# Designing a minibinder for a DUF1820 protein

The target is a DUF1820 domain-containing protein from Gammaproteobacteria. Its site combines strand residues, a short stretch of helix and a tryptophan in a loop.

Target sequence: MSVMAVEEPIYRVVFVNQDKVYELYVRHVYQSDLWGFLELEGFVFGSRTELLVDPSEEKLRQQFGEVKRTYVPMHAVIRIDEVRQSGVAKISEAKGTITPFPVMPPKKST

The starting design is a helical minibinder of 89 residues: DVVEGLRYFARKLAGKRPELARRIAEVAERPEELERIAGEPGSPARRALLRLFEEIEEVSREGIVKPRKPREIQALAAIMAFLARLRAQ

Folding the sequences together gives this model.
């Protein structure tokens, strides 16, 4: 019997938020107790030892680096893939693929 | 994709909600018609499709079908994304 490496899967999650398409790599994806939301945990980013750092990934690393868990509306999710290796996290502009607003209660409290 | 999401729910509902499961399976068998109907704003067929997708959302919200694995969650997410399209223009 060869190596039975039970590695944690990595998931590539693509979703829309505020006119932008996010592509992120995470170790855990599950349905939230908050109905209609997906929970993403365990963000995976590339090594910083490379000579050329992707500015989009570096932005996302700074945005999510201290985030333990984030919540994404399921209707905003474009796809979820189980992948063998993490790739480069990306953020780009969305063009007419966003879901309609408001989602539900008029929530603008600060 | 939405067709795989429909097939997932048809399988999960076959025992508990067999008429709903049948309706879902019939839609899943005609993916070109699904997209055509979604593109017909205000049609009776589009309203019927909207109601079907709302029934799928309800059975998931009520816990009758509980997606837990990532592939199952993607099935629900695909349904929710298509439902959002049907609710939009």
């Amino acid at each position: 019997m060869s190596v039975m490496a039970v590695e944690e899967p990595i998931y590539r999650v693509v979703f829309v938020n505020q006119d932008k398409v996010y592509e992120l790599y995470v170790r855990h994806v599950y349905q939230s107790d908050l109905w209609g939301f997906l929970e993403l945990e365990g963000f995976v980013f590339g090594s910083r030892t490379e000579l050329l750092v992707d500015p989009s990934e570096e932005k996302l690393r700074q945005q999510f680096g201290e985030v333990k868990r984030t919540y994404v509306p399921m209707h905003a999710v474009i796809r979820i893939d189980e992948v063998r290796q993490s790739g480069v996290a990306k953020i780009s502009e969305a063009k007419g693929t966003i879901t309609p607003f408001p989602v539900m209660p008029p929530k603008k409290s600060t | 994709d939405v067709v795989e999401g429909l097939r997932y729910f048809a399988r999960k509902l076959a025992g508990k909600r067999p008429e709903l499961a049948r309706r879902i399976a019939e839609v899943a068998e005609r993916p070109e018609e699904l997209e055509r109907i979604a593109g017909e704003p205000g049609s009776p067929a589009r309203r019927a499709l909207l109601r079907l997708f709302e029934e799928i959302e309800e059975v998931s919200r009520e816990g009758i079908v509980k997606p837990r694995k990532p592939r199952e969650i993607q099935a629900l997410a695909a349904i929710m994304a298509f439902l959002a399209r049907l609710r939009a223009q």

Initially, binder helix 4 rests against target Trp35, while helix 5 lies across target Met74, His75, Val77 and Ile80. All structures and binding effects here are computed, not measured, and may be mistaken.

Each round makes two swaps in the parent, the best binder so far, so an outcome belongs to the pair. Residues are the binder's unless labelled as the target's.

## Round 1

Q: What happens with Gln74Asn and Arg85Phe, both in helix 5?

A: Computed binding goes up, and this becomes the parent. The shorter Asn74 still touches target Ile80 and hydrogen-bonds to its backbone, but leaves target Arg79. Position 85 has no steady contact before or after. The binder shifts, bringing Phe82 against target Phe101 and taking Leu76 off target Trp35, so the benefit may come from repositioning.

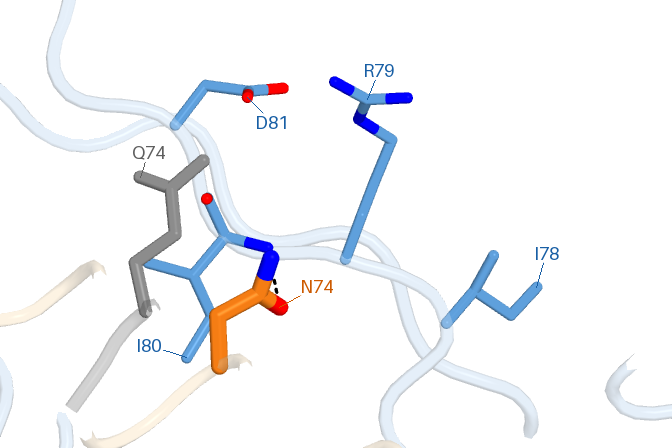
Gln74Asn near target Arg79 and Ile80, with the old side chain gray, the new one orange and target residues blue. In every panel, a dashed line is a polar contact in that particular model; the text counts only contacts that most of the models share.

## Round 2

Q: How do Asn74Glu and Ala81Ser, in helix 5, affect the complex?

A: They are predicted to destabilize it, and the parent stays. Glu74 preserves the contacts with target Ile80. Ser81 replaces alanine's packing against target His75 with a hydrogen bond to its backbone and touches target Pro100, while Leu76 regains target Trp35. These contacts do not explain the decline, though removing water from a new charge and hydroxyl could be costly.

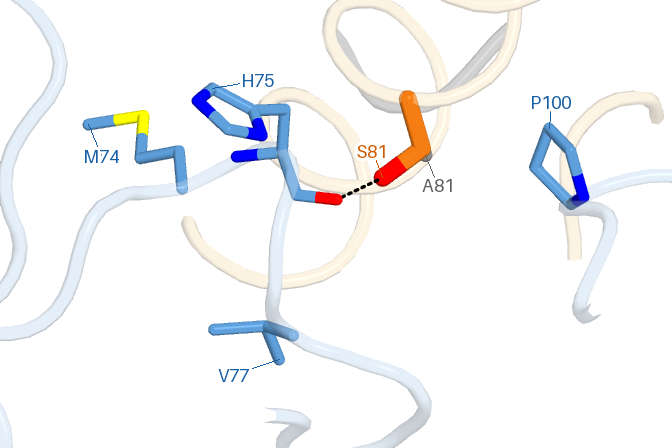
Ala81Ser beside target His75 and Pro100.

## Round 3

Q: What follows from Tyr8Glu in helix 1 and Met80Ala in helix 5?

A: Computed binding falls sharply, and both are dropped. In the parent, Met80 spans target Trp35, Met74 and His75, a space alanine is probably too small to fill. Tyr8 has no steady target contact but might support the binder's fold. The variant cannot be placed reliably, so both explanations are tentative.

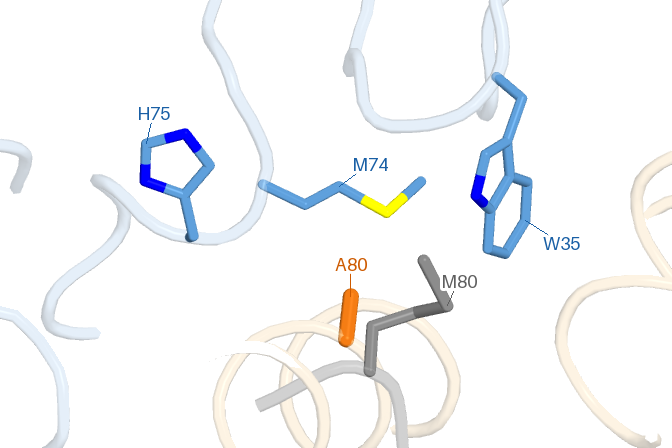
Met80Ala with target Trp35, Met74 and His75.

## Round 4

Q: How does the design fare with Arg61Tyr in helix 4 and Phe85Leu in helix 5?

A: It comes out far behind in the prediction and is set aside. The parent's Arg61 lies against target Trp35, whereas Phe85 has no consistent partner. A flexible, positively charged side chain suits a tryptophan ring, and tyrosine may not substitute for it. With the variant's position uncertain, its contacts cannot confirm this.

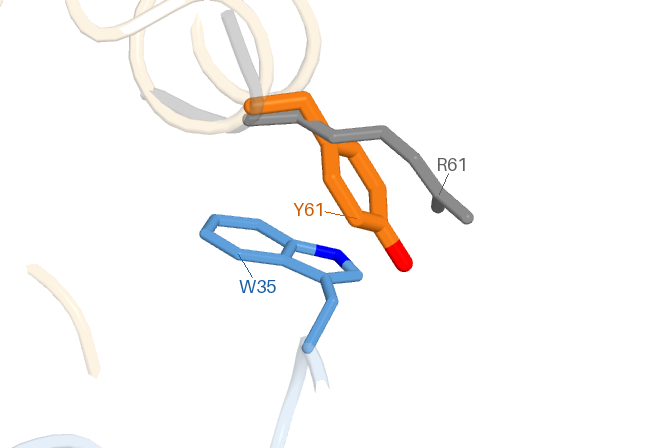
Arg61Tyr near target Trp35, with the variant laid onto the parent's pose.

## Round 5

Q: What is the effect of Glu57Ile in helix 4 with Phe82Tyr in helix 5?

A: The pair is predicted to be deleterious and is not kept. In the parent, Glu57 touches and hydrogen-bonds to target Trp35, and Phe82 meets target Phe101. Isoleucine's side chain cannot form that bond, and tyrosine brings a hydroxyl to a nonpolar contact. Either could matter, but no dependable model of this complex emerges.

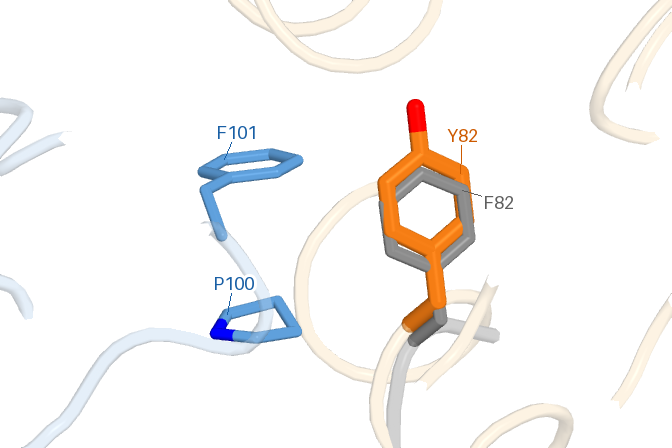
Phe82Tyr beside target Pro100 and Phe101.

## Round 6

Q: What do Leu76Phe and Ala81Arg do in helix 5?

A: They are predicted to stabilize the complex greatly, and both enter the parent. Leu76 touches only target Met74, but the broader Phe76 also reaches target Gln31 and Trp35. Arg81 retains alanine's contact with target His75, lies against target Ile78, and hydrogen-bonds to the backbone of target Val77 and Ile78. Fuller packing and arginine's reach toward backbone carbonyls plausibly both contribute.

The binder also shifts. The backbones of Ser60 and Pro67 gain hydrogen bonds to target Trp35 and Gln31, respectively, and Ile73 meets target Met74, while Glu57 loses its bond to target Trp35.

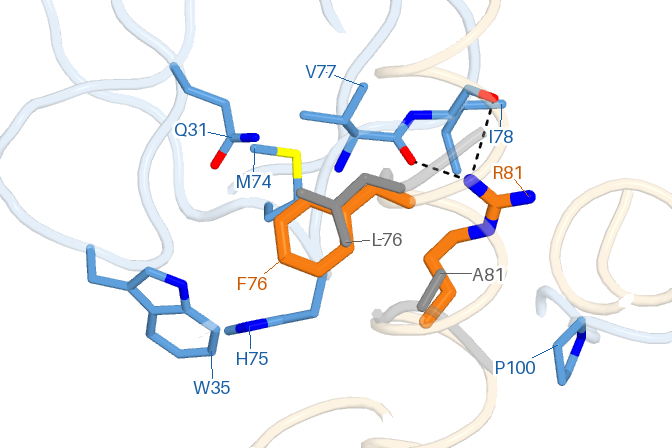
Ala81Arg and Leu76Phe among target Gln31, Trp35, Met74, His75, Val77 and Ile78.

## Round 7

Q: Where do Ser60Thr in helix 4 and Ile73Leu in helix 5 leave the design?

A: It comes out ahead in the prediction and replaces the parent. Thr60 keeps the bond from its backbone to target Trp35, but loses serine's other hydrogen bond and packing there. Leu73 trades target Met74 for target Gln31 while holding target Leu38 and Ile80. Leucine's branching may fit these strand residues better, although the contacts do not settle the cause.

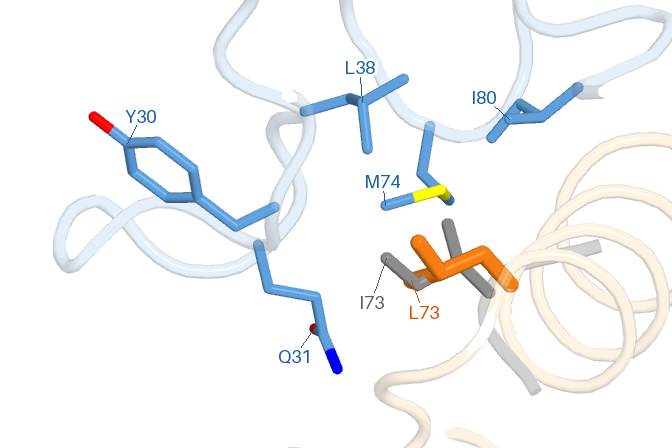
Ile73Leu with target Gln31, Leu38, Met74 and Ile80.

## Round 8

Q: What if helix 4 takes Thr60Met and Arg61Leu?

A: Computed binding goes down steeply, so the parent stands. Both new side chains touch target Trp35, but the backbone of position 60 no longer bonds to it. Farther away, Ala38 leaves target Phe101 and Phe82 leaves target Pro100. Nonpolar contact alone seems a poor replacement for the parent's arrangement around the tryptophan.

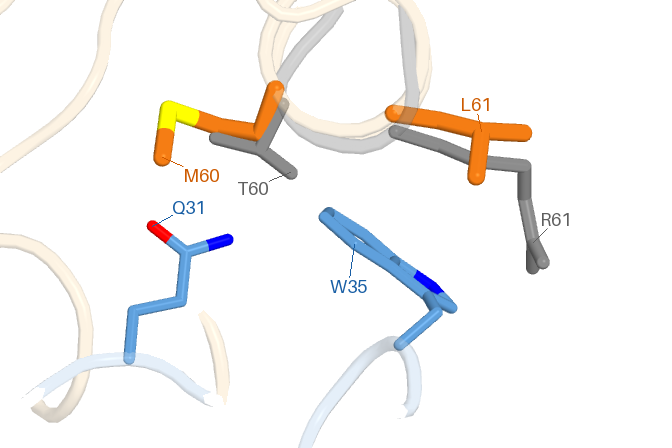
Thr60Met and Arg61Leu near target Gln31 and Trp35.

## Round 9

Q: How do Arg61Lys in helix 4 and Phe76Tyr in helix 5 compare with the parent?

A: They come out behind in the prediction and are discarded. Lys61 still touches target Trp35. Tyr76 keeps target Gln31 and Met74 but loses target Trp35, as does the backbone of Thr60, and Phe82 parts from target Pro100. The added hydroxyl may displace the ring, though lysine could share responsibility.

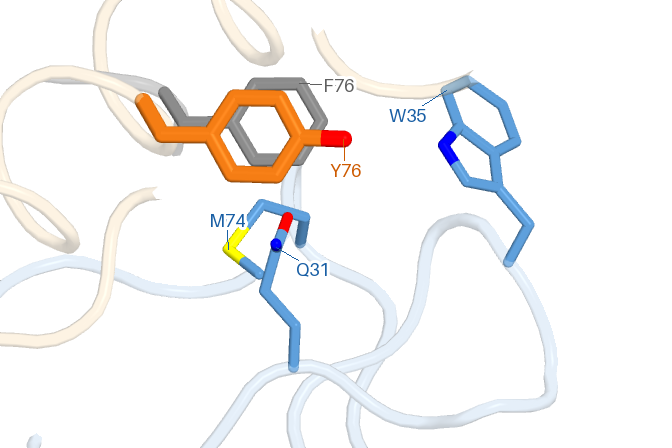
Phe76Tyr with target Gln31, Trp35 and Met74.

## Round 10

Q: What comes of Arg61Phe in helix 4 plus Met80His in helix 5?

A: The combination is predicted to be strongly deleterious, leaving the parent unchanged. Phe61 remains against target Trp35, but His80 retains only target Met74 and His75. In a shifted pose, Phe76 also loses target Trp35, the Thr60 backbone bond moves to target Gln31, and Ala38 leaves target Phe101. New contacts, Glu35 with target Met104 and Pro70 with target Ile80, apparently cannot compensate.

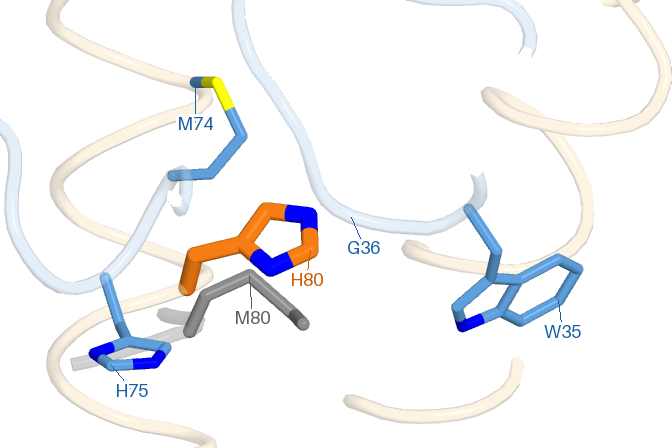
Met80His among target Trp35, Met74 and His75.

## Round 11

Q: What happens when helix 3 receives Glu32Asp and Leu34Arg?

A: The swaps are predicted to be roughly neutral and are not adopted. Neither position steadily touches the target before or after, which probably explains why a shorter acid and a new charge are tolerated. Phe82 loses target Pro100 here too, suggesting that this loss alone matters little.

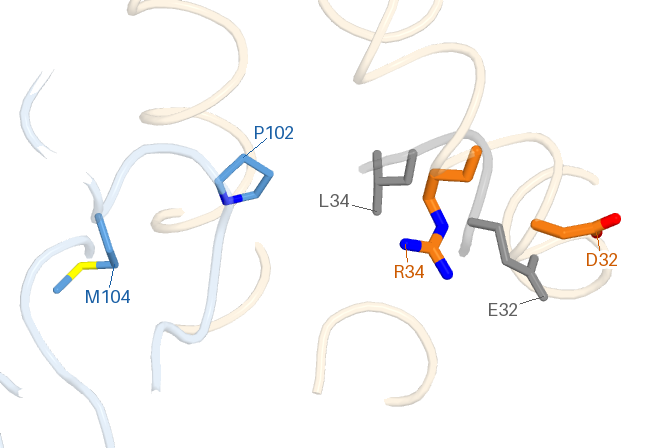
Leu34Arg and Glu32Asp, shown with target Pro102 and Met104.

## Round 12

Q: What results from Asp1Ser at the amino terminus and Asn74Leu in helix 5?

A: A large drop in computed binding rules the pair out. Asp1 only grazes target Pro102, whereas Ser1 meets target Met104 and Pro105, and Val2 and Val3 form backbone bonds with target Pro102 and Val103. However, Leu74, lacking a polar group, gives up target Ile80 and its backbone bond for contact with target Arg79. Arg81 also loses target Ile78. The losses along the strand appear to outweigh the terminal gains.

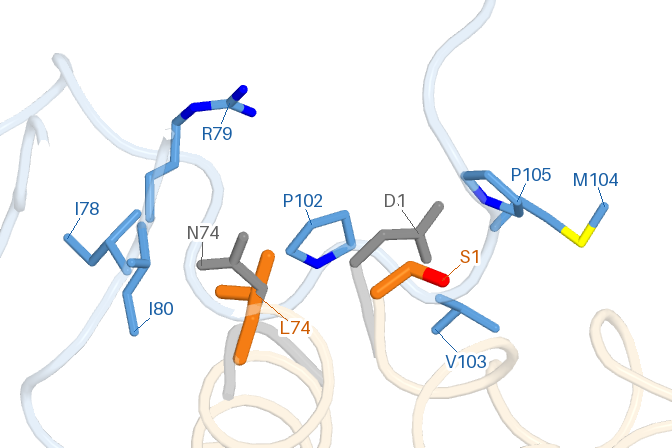
Asn74Leu and Asp1Ser with target Arg79, Ile80, Pro102, Met104 and Pro105.

## Round 13

Q: How does the complex respond to Ala38Leu in helix 3 and Glu57Asp in helix 4?

A: It is predicted to be destabilized, so neither swap stays. Leu38 touches target Phe101 as alanine does, and the shorter Asp57 hydrogen-bonds to target Trp35 instead of resting against it. Pro70 gains target Ile80, but the bonds from Thr60 to target Trp35 and Arg81 to target Ile78 disappear. The altered sizes may pull these bonds out of alignment.

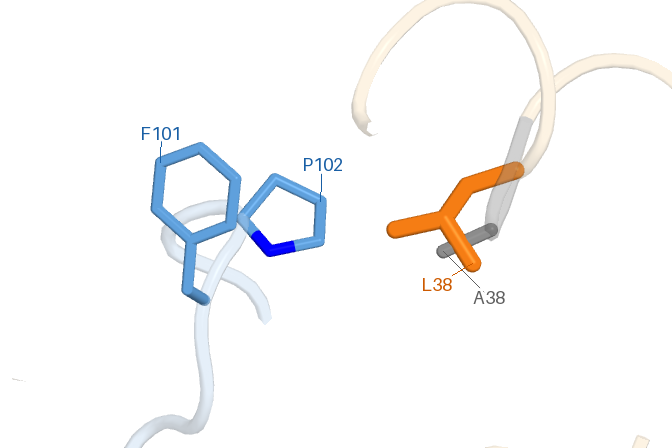
Ala38Leu near target Phe101 and Pro102, with the parent laid onto the new pose.

## Round 14

Q: What about Leu34Trp in helix 3 with Met80Val in helix 5?

A: Computed binding goes down, and the parent is retained. Position 34 still has no steady partner. Val80 touches target Met74 and His75 but misses target Trp35, probably because it lacks methionine's length. Again Pro70 gains target Ile80, while Thr60 and Arg81 lose their respective bonds to target Trp35 and Ile78.

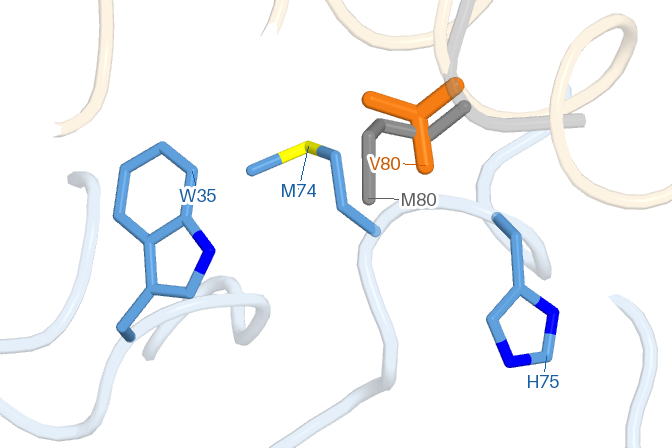
Met80Val beside target Trp35, Met74 and His75.

## Round 15

Q: How do Asn74Arg and Ala84Leu fare in helix 5?

A: They come out far behind in the prediction and are dropped. Arg74 keeps the bond to the backbone of target Ile80 and adds a salt bridge to target Asp81, but loses asparagine's packing. Leu84, like alanine, touches target His75. Despite some gains elsewhere, Arg81 leaves target His75 and Ala38 leaves target Phe101. The extra bulk may disturb the fit more than a salt bridge can repay.

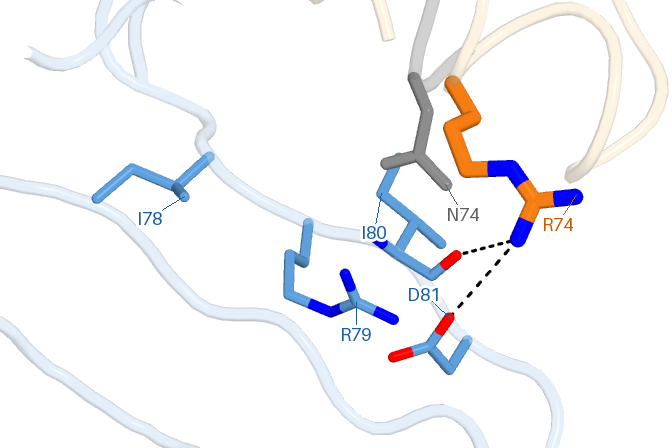
Asn74Arg near target Ile80 and Asp81.

## Round 16

Q: What is the effect of Val3Ala in helix 1 and Arg81His in helix 5?

A: Together they are predicted to be deleterious, and the parent remains. Ala3 loses valine's faint contact with target Pro102. His81 bonds to the backbone of target His75 and touches target Phe101, but lacks arginine's bonds to target Val77 and Ile78, perhaps for want of reach. Phe82 and Phe85 both leave target Pro100.

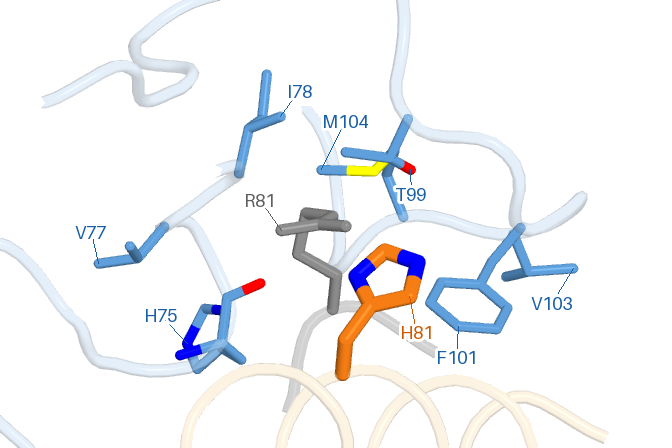
Arg81His among target His75, Val77, Ile78 and Phe101.

## What this target wants from a binder

The best design comes from round 7 and carries Ser60Thr, Ile73Leu, Gln74Asn, Leu76Phe, Ala81Arg and Arg85Phe. It is far ahead of the start in the prediction, with a confidently modelled interface.

Final sequence: DVVEGLRYFARKLAGKRPELARRIAEVAERPEELERIAGEPGSPARRALLRLFEEIEEVTREGIVKPRKPRELNAFAAIMRFLAFLRAQ

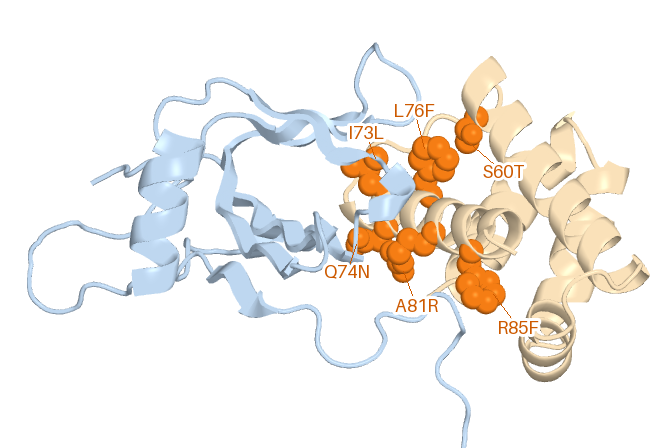
The final complex, with the target pale blue, the binder pale orange and side chains that differ from the start as orange spheres.

Since swaps come in pairs, preferences at single positions are inferences. Around target Trp35, the predictions favor a long, flexible Met80, an aromatic Phe76 without a hydroxyl, and Glu57 and Arg61 alongside, with a small Thr60 whose backbone supplies a hydrogen bond.

Along the target backbone from Val77 to Ile80, they favor polar side chains of suitable length: a short, neutral Asn74 and a long Arg81. Nonpolar contacts complete the interface, with Leu73 against target Leu38 and Ile80, Phe82 and Phe85 against target Pro100 and Phe101, and small alanines at 38, 77 and 84.

The predictions disfavor replacing Arg61, shortening Met80 or Arg81, placing charged or nonpolar residues at 74, and enlarging positions 38 or 84. Variants that gain new contacts while giving up those at target Trp35 or along that backbone generally fall behind in computed binding.